Mutating an antibody Fv against protein y4wH

The starting design is an antibody Fv set against the uncharacterized protein y4wH of Sinorhizobium fredii. Its heavy chain covers a patch of target loops and neighbouring strands, while its light chain touches one of those loops. All structures, and all verdicts on whether a mutation helps binding, are computed rather than measured.

Target sequence: MKHIVATLFGILFATAANAAGDSHVLASFPELERALTTGKPVTVTVDLGMCTPATSDTPSTKTRGGVSIDGYRITSDGTLAFADQHFTIDRDGKPVIQFLRYRIRPDGGAEFTMVVFNVPSYERKGTSRVYKCSIGHGLSFFSSQ

Starting design: VH: QVQLQESGPGLVKPSETLSLTCTVSGFSISDYNWHWVRQAPGKGLEWLGVIQFDGDTSYNTPFTSRLTISVDTSKNQFSLKLSSVTAADTAVYYCARSQDYYLDHWGQGTLVTVSS VL: EIVLTQSPDFQSVTPKEKVTITCRASQSVSTFLHWYQQKPDQSPKLLIKHANQLHSGIPSRFSGSGSGTDFTLTINSLEAEDAATYYCQQSKSIPSTFGQGTKLEIK

Structure prediction before any mutation:
Amino acid sequence: MKHIVATLFGILFATAANAAGDSHVLASFPELERALTTGKPVTVTVDLGMCTPATSDTPSTKTRGGVSIDGYRITSDGTLAFADQHFTIDRDGKPVIQFLRYRIRPDGGAEFTMVVFNVPSYERKGTSRVYKCSIGHGLSFFSSQ
Amino acid sequence: QVQLQESGPGLVKPSETLSLTCTVSGFSISDYNWHWVRQAPGKGLEWLGVIQFDGDTSYNTPFTSRLTISVDTSKNQFSLKLSSVTAADTAVYYCARSQDYYLDHWGQGTLVTVSS
Amino acid sequence: EIVLTQSPDFQSVTPKEKVTITCRASQSVSTFLHWYQQKPDQSPKLLIKHANQLHSGIPSRFSGSGSGTDFTLTINSLEAEDAATYYCQQSKSIPSTFGQGTKLEIK
């Protein structure tokens, strides 16, 4: 006599597992702009050791970091601009705010600027530090997808 | 009013260490960048180095092995140590302040003579 | 490093005349070029910052111009008190460097 059928459910689960963990490198300005303007989450990683100090008060450094791009602007000349800030403690134990500015040109050249402010006065400490980077060289951009 | 005042020995023997202190009044030393500049008798200005508001230092190439610039925030002072001095290090030494790349405040200068 | 060459090294001038001092950089310093005045036995004093910006408290007869490699300090009506040595300084690159100086004397 016939047995009633078993169900096949195991095969489909393998195809869904890889989508959530993958990062796609955005290697050009058009790719970066398209990802942002179509609403994809974008992160940037920073390696200032691969950038060139642009001013005499900008030290050479191997500082690395990263941020999700939560807000951005594309200016009338096509420059992508976004920023980040860190409320932190200086070497004397005093609160400060670090303002980080990113400007990415359509040719893929980029400028990273850091300024430190006293709080609560918001007076600048020292000089702005400026680094020249580029997409894939000091600044790397990623989308999940 | 911002005032910068150099202090230290006016005479240093060859091969010894030249040590100077700049005392700052009117501003917190942690808010600006601080420079040392020297001038040999009858000669022009020579930039020696800078210590930034966060303690980061940069030195002129000939001095990278002999020069140390440091800060004492509790005393609102910064200092210069130049090791292994010779007669060529005889100069007036100035401390100076910057925030926007230019040197807007200068100390009065102190003559240091390197002689036996 | 960036070499700054001033011209002239020395100039003897008459009061009320216009004086021009030049500074040439061996490579571009953009606008990171500053001018200082040093009188005998005194510290340098900032005159002009960022090529063309007059520092607070400096008389309006002083002006600066230029960008990149070629810069000019102008004194538009020389006063006797302007007899001094003038230095340009670049702050674009480490090490920061000074020109060799231009000495102005009164005739």

The prefixes H: and L: mark the binder's heavy and light chains, and unprefixed residues belong to the target. Numbering is sequential along each chain.

The target's stretch from Arg124 to Arg129 is rich in positive charge. H:Asp100, H:Asp31 and H:Asp54 form salt bridges with Arg124, Lys125 and Arg129 respectively, while H:Phe53 and H:Gln99 lie against Gly126. A second stretch, Thr55 to Pro59, meets H:Asn33, H:Gln52, H:Asp56, H:Tyr101 and the light chain. This design is the first running best.

The first candidate combines H:Asn33Lys, H:Asp54Glu and L:Ser93Leu. Per the model, binding moves sharply downward. H:Asn33 in CDR-H1 normally hydrogen-bonds to Asp57 and Thr127, and a long lysine may not fit there. No reliable pose emerges, so any of the three could be responsible.

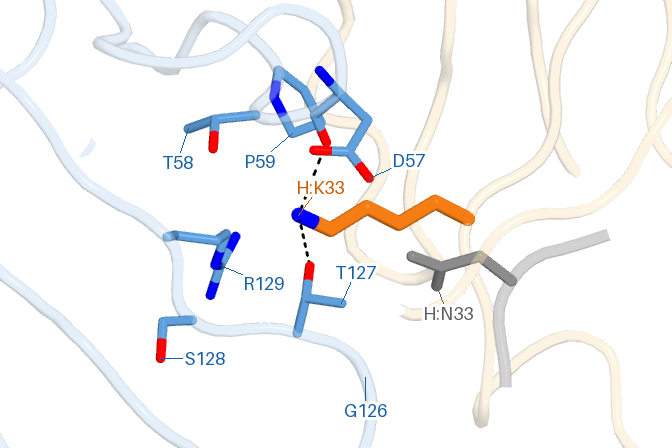
H:Asn33Lys near Asp57 and Thr127, with the old side chain gray, the new one orange and target residues blue. Here and below, any dashes link polar atoms that lie close in one sampled model; some don't hold up in repeat predictions, and the text doesn't count them.

With H:Gly55Ile and H:Gln99Asn, the predicted association deteriorates greatly. H:Gln99 in CDR-H3 reaches the backbone of Arg124, and asparagine, one carbon shorter, may fall short. Isoleucine also adds bulk where H:Gly55 grazes Arg91. The pose is too uncertain to separate these explanations.

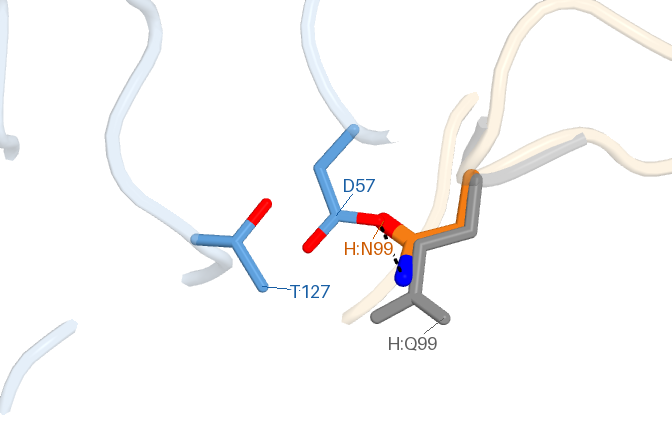
H:Gln99Asn with the binders superimposed, showing Asp57 and Thr127.

With H:Asn33Phe and H:Gln99Glu, the binder is expected to hold the target far less avidly. Phenylalanine cannot make the side-chain hydrogen bonds of H:Asn33, and glutamate cannot donate one to a backbone carbonyl. Both are plausible costs, though the model gives no dependable placement.

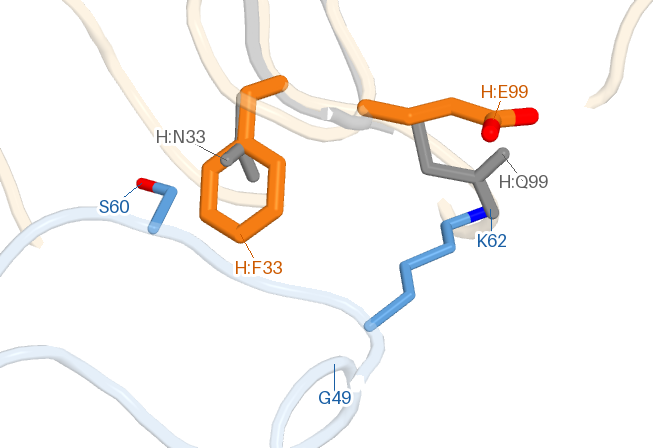
H:Gln99Glu and H:Asn33Phe with the binders superimposed, showing Gly49, Ser60 and Lys62.

The model estimates that H:Gln52Arg, H:Asp56Trp and H:Tyr101Lys together greatly diminish binding. H:Gln52 in CDR-H2 links the Asp57 backbone to Arg129, where another arginine might be repelled. Packing against Pro59, Thr55 and Thr127 is also at stake, but the new contacts are unresolved.

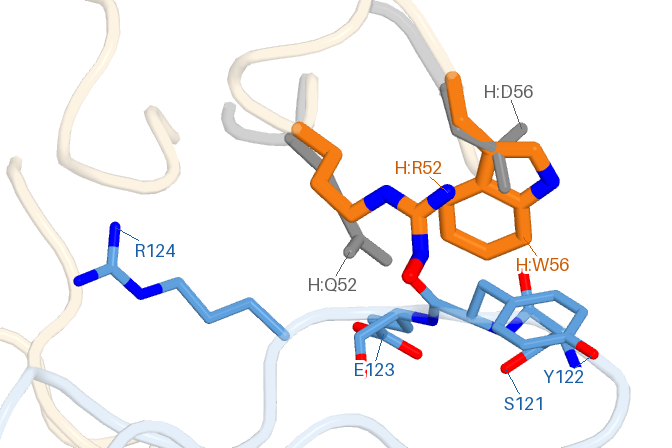
H:Gln52Arg and H:Asp56Trp with the binders superimposed, showing Ser121 to Arg124.

Computed against the running best, H:Gln99Leu alone is strongly negative for binding. Leucine is close to glutamine in size but lacks the amide that bonds to the Arg124 backbone. No trustworthy pose remains, suggesting that this position needs polar contacts as well as bulk.

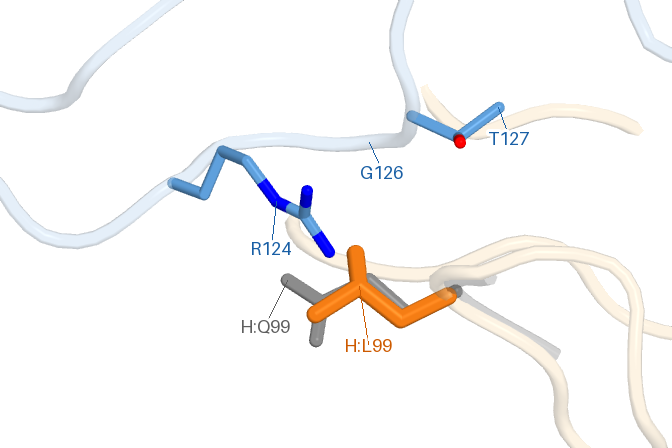
H:Gln99Leu beside Arg124, Gly126 and Thr127.

After H:Gln52Phe, H:Gln99Leu and L:Ser96Glu, modelled binding falls steeply. The pose is again uncertain, and the leucine could explain the loss by itself. Neither a ring replacing the hydrogen-bonding H:Gln52 nor an acid replacing L:Ser96, which has no stable contact, rescues it.

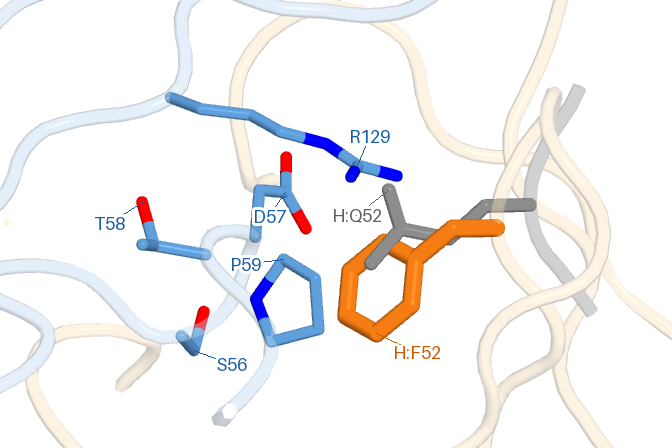
H:Gln52Phe near Asp57, Pro59 and Arg129.

With H:Tyr101His, the predicted association improves. The smaller CDR-H3 ring still rests on Asp57 and Thr127, but gives up Thr55 and a hydrogen bond to the Ser128 backbone. H:Asn33 and L:Lys92 lose hydrogen bonds too, so the contacts do not explain the gain. This candidate becomes the running best.

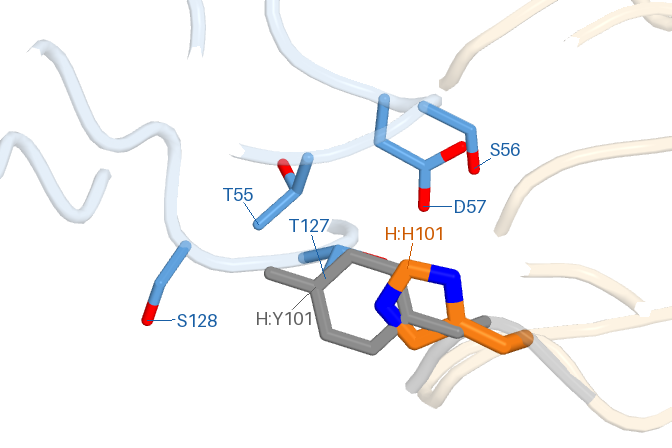
H:Tyr101His among Thr55, Asp57, Thr127 and Ser128.

With H:Ser30Tyr, H:Gln52Asp and H:Phe53Ser, the binder is predicted to bind less avidly. H:Tyr30 reaches Arg91 and H:Asp52 forms a salt bridge with Arg129, but the pose shifts. H:Ser53 offers a hydrogen bond to Arg129 where phenylalanine covered Val116, Lys125, Gly126 and Arg129. The new polar contacts may not repay that lost packing.

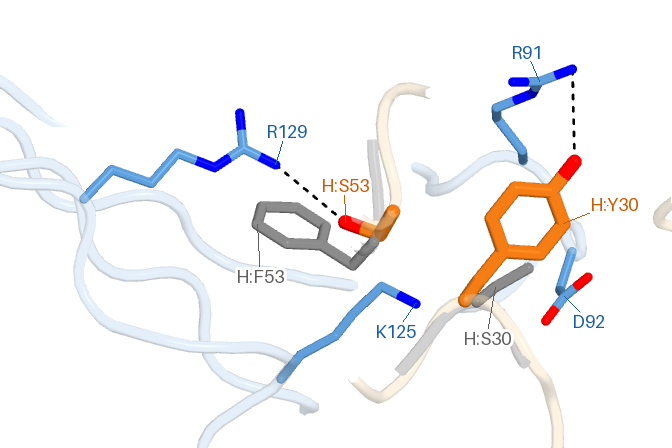
H:Phe53Ser and H:Ser30Tyr with the binders superimposed, showing Arg91, Asp92, Lys125 and Arg129.

The model estimates that H:Asp31Asn with the reversion H:His101Tyr leaves binding about unchanged. H:Asn31 trades the Lys125 salt bridge for a hydrogen bond and also bonds to Glu123, whose negative charge lay close to the aspartate. That relief may offset the return of tyrosine. The running best keeps H:Asp31 and H:His101.

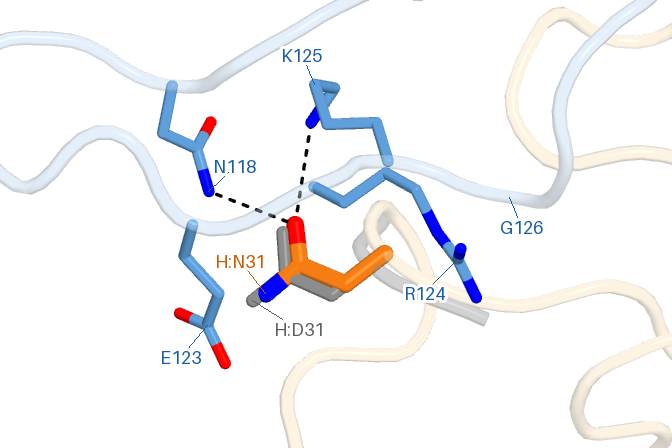
H:Asp31Asn beside Asn118, Glu123 and Lys125.

The computed effect of L:Lys92Asp is strongly negative for binding. This CDR-L3 lysine only brushes Ala54 and Ser56, so its contacts do not account for the loss of a reliable pose. Reversing the charge near the loop that carries Asp57 is one possible cause.

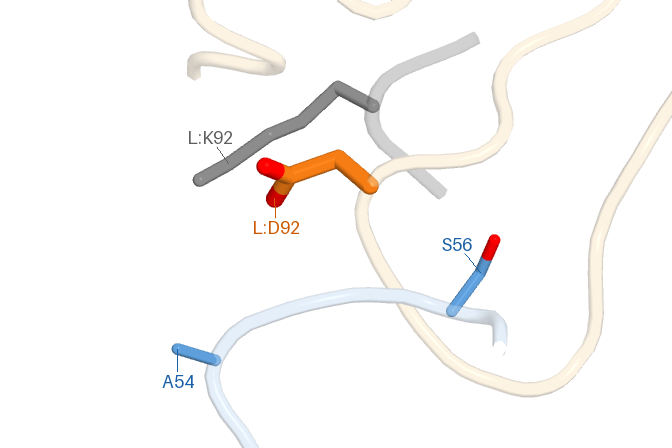
L:Lys92Asp near Ala54 and Ser56.

Per the model, binding moves downward after H:Asp31Asn, H:Asn33Ser and H:Gln52Tyr. H:Tyr52 bonds to the Ser56 backbone and lies against Asp57 and Pro59. However, the short H:Ser33 makes no lasting contact, the Lys125 salt bridge goes, and H:Gln99 lets go of Arg124. These losses may outweigh the ring's contacts.

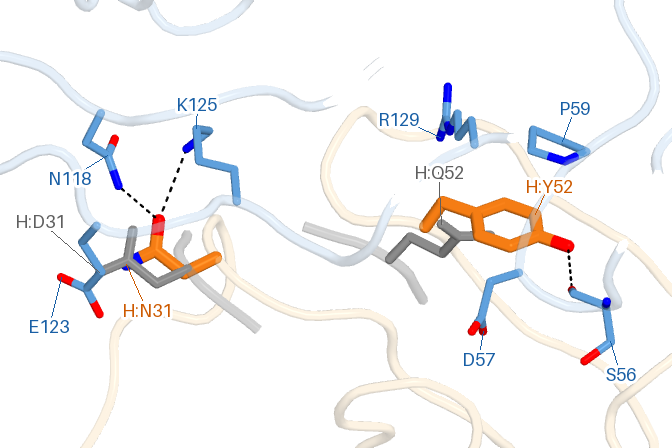
H:Asp31Asn and H:Gln52Tyr with Ser56, Asp57, Pro59, Asn118 and Lys125.

With H:Asp56Glu, H:Gln99His and L:Ser96Trp, the modelled association improves greatly. H:His99 keeps the packing against Arg124 and Gly126 and hydrogen-bonds to both, as a flat, polar ring can. L:Trp96 reaches across to hydrogen-bond with Ser56, while H:Glu56 preserves the Pro59 contact. The two rings are plausible contributors, though neither is tested alone. All three mutations join H:His101 in the running best.

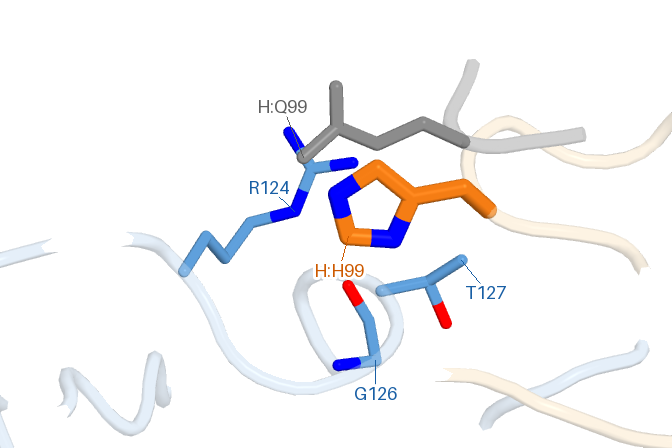
H:Gln99His beside Arg124, Gly126 and Thr127.

With H:His99Gln and L:Ile94Thr, the binder is expected to bind less avidly. Glutamine bonds to the Arg124 backbone but lacks histidine's packing against that residue. L:Thr94 exchanges packing against Ser56 for a hydrogen bond to its backbone. The result fits a preference for H:His99, although the threonine may share the blame.

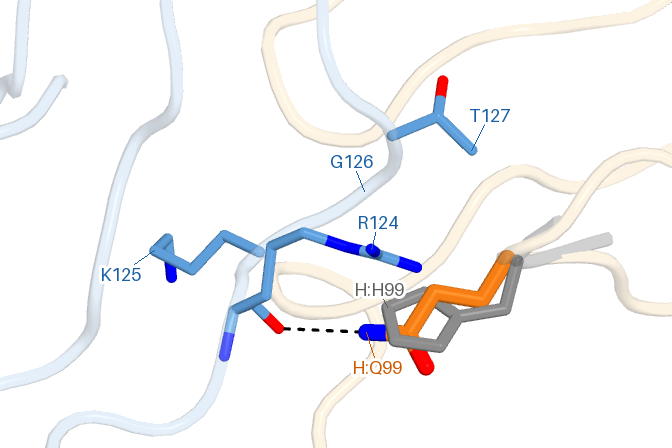
H:His99Gln alongside Arg124 to Thr127.

The model estimates that H:Tyr32Asn with H:His99Glu greatly diminishes binding. H:Glu99 retains only a main-chain hydrogen bond to Arg124, H:Asn32 loses a faint contact with Gly126, and the H:Asp100 salt bridge disappears. Placing an acid near an arginine does not guarantee that they pair.

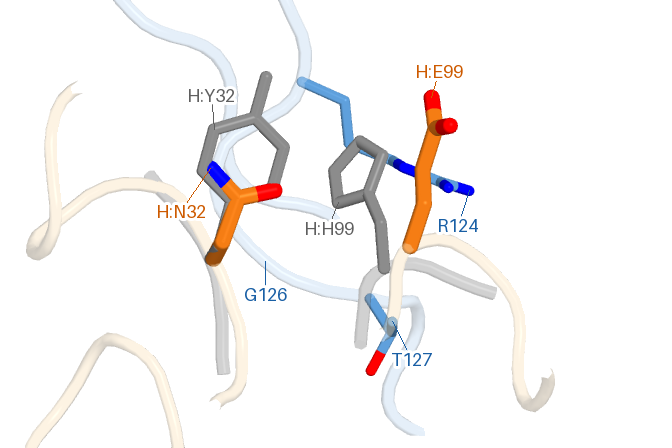
H:His99Glu and H:Tyr32Asn near Arg124, Gly126 and Thr127.

Computed against the running best, H:Gln52Tyr, H:His99Glu and L:Ser30Asp are strongly negative for binding. The pose shifts, H:Glu99 merely skims Asp57 and Thr127, and H:Asp100 again parts from Arg124. H:Tyr52 swaps hydrogen bonds for packing, and L:Asp30 makes no stable contact. The glutamate, shared with the previous candidate, is the likeliest cause.

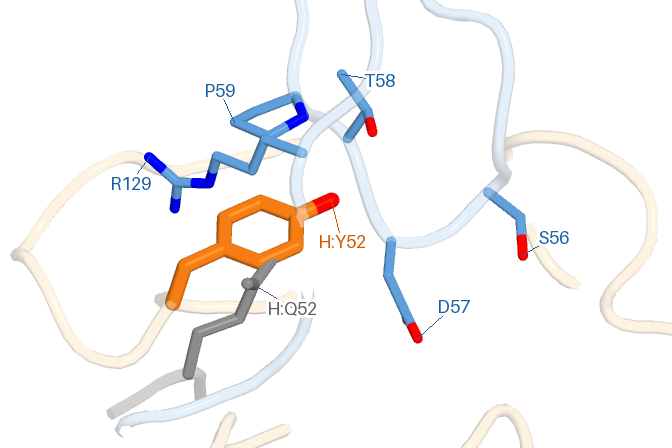
H:Gln52Tyr near Ser56, Asp57, Pro59 and Arg129.

After H:Phe53Tyr, L:Phe32His and L:Lys92Thr, modelled binding moves downward. H:Tyr53 covers the same residues as phenylalanine, and the two light-chain positions have little or no contact before or after. H:His99 loses its packing against Gly126, but the contacts otherwise offer little explanation.

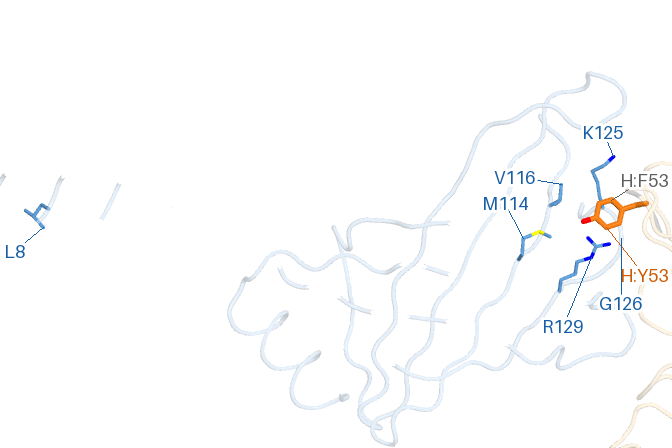
H:Phe53Tyr among Val116, Lys125, Gly126 and Arg129.

With H:Asp54Glu and H:Asp100Trp, the predicted association deteriorates greatly. Their salt bridges to Arg129 and Arg124 vanish and the binder sits differently, with H:Glu54 against His3, Ile4 and Thr7, and H:Trp100 against Lys2, Asp57 and Pro59. The original charge pairs probably help set the orientation.

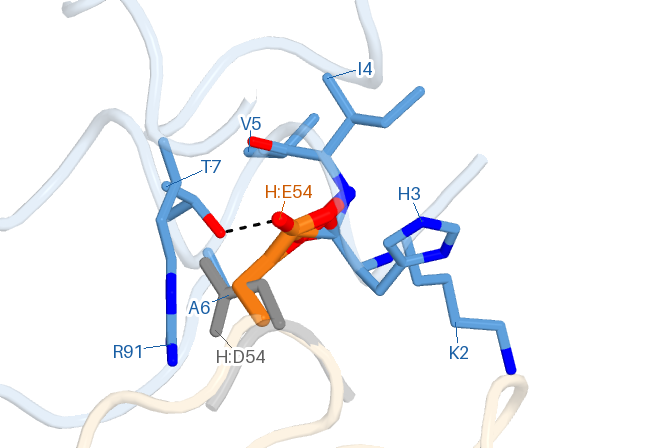
H:Asp54Glu with the binders superimposed, showing Lys2 to Thr7 and Arg91.

With H:Gln52Tyr and H:His101Tyr, the binder is predicted to bind slightly more avidly. H:Tyr52 gives up hydrogen bonds to Arg129 and the Asp57 backbone, but bonds to the Ser56 backbone and rests on Asp57 and Pro59. H:Tyr101 hydrogen-bonds to Thr55 where histidine had come to bond with Asp57, and H:Asn33 gains a bond to Thr127. Earlier candidates with H:Tyr52 lack H:His99 and carry other mutations, so context may explain the difference. Both mutations are kept.

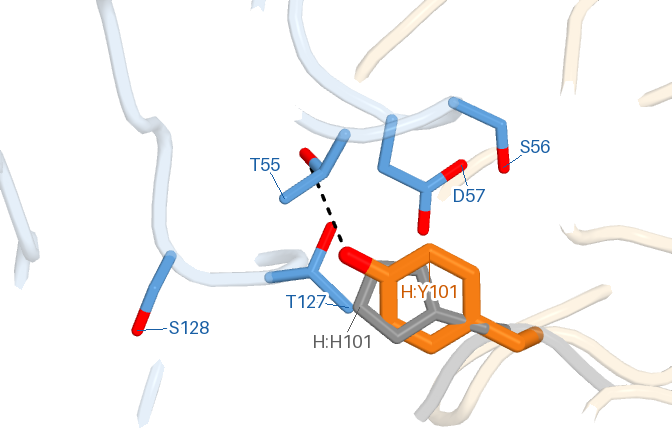
H:His101Tyr among Thr55, Asp57, Thr127 and Ser128.

This last candidate is the best overall, with a confidently modelled interface and far better predicted binding than the start. It carries H:Gln52Tyr, H:Asp56Glu, H:Gln99His and L:Ser96Trp, with H:Tyr101 restored.

Final design: VH: QVQLQESGPGLVKPSETLSLTCTVSGFSISDYNWHWVRQAPGKGLEWLGVIYFDGETSYNTPFTSRLTISVDTSKNQFSLKLSSVTAADTAVYYCARSHDYYLDHWGQGTLVTVSS VL: EIVLTQSPDFQSVTPKEKVTITCRASQSVSTFLHWYQQKPDQSPKLLIKHANQLHSGIPSRFSGSGSGTDFTLTINSLEAEDAATYYCQQSKSIPWTFGQGTKLEIK

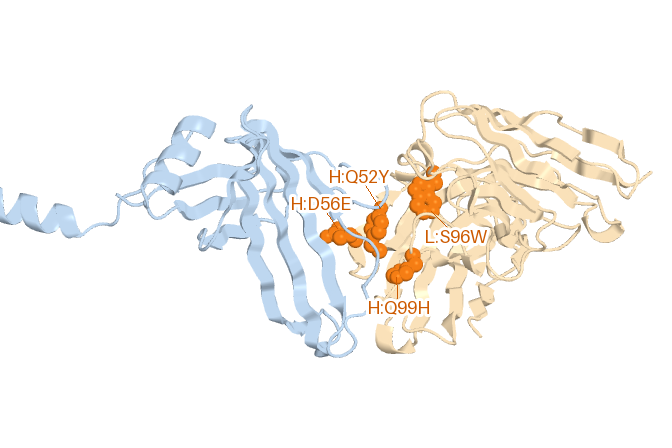
The final complex, with the target pale blue, the binder pale orange and side chains that differ from the start as orange spheres.

The predictions favor a binder that holds both target stretches at once. Along the basic one, they favor H:Asp100 and H:Asp54 opposite Arg124 and Arg129, the H:Phe53 ring over Val116 and Gly126, and the polar ring of H:His99 against Arg124. H:Asp31 pairs with Lys125, though asparagine appears tolerable there. Along Thr55 to Pro59, they favor rings that can also hydrogen-bond: H:Tyr52, L:Trp96, and either H:Tyr101 or H:His101 depending on context, supported by packing from H:Glu56 and L:Ile94.

The clearest things to avoid are H:Leu99 and L:Asp92, each predicted to be very costly alone. Candidates that introduce H:Glu99, or replace H:Asn33, H:Phe53 or the arginine-pairing aspartates, also fare worse, though always alongside other mutations.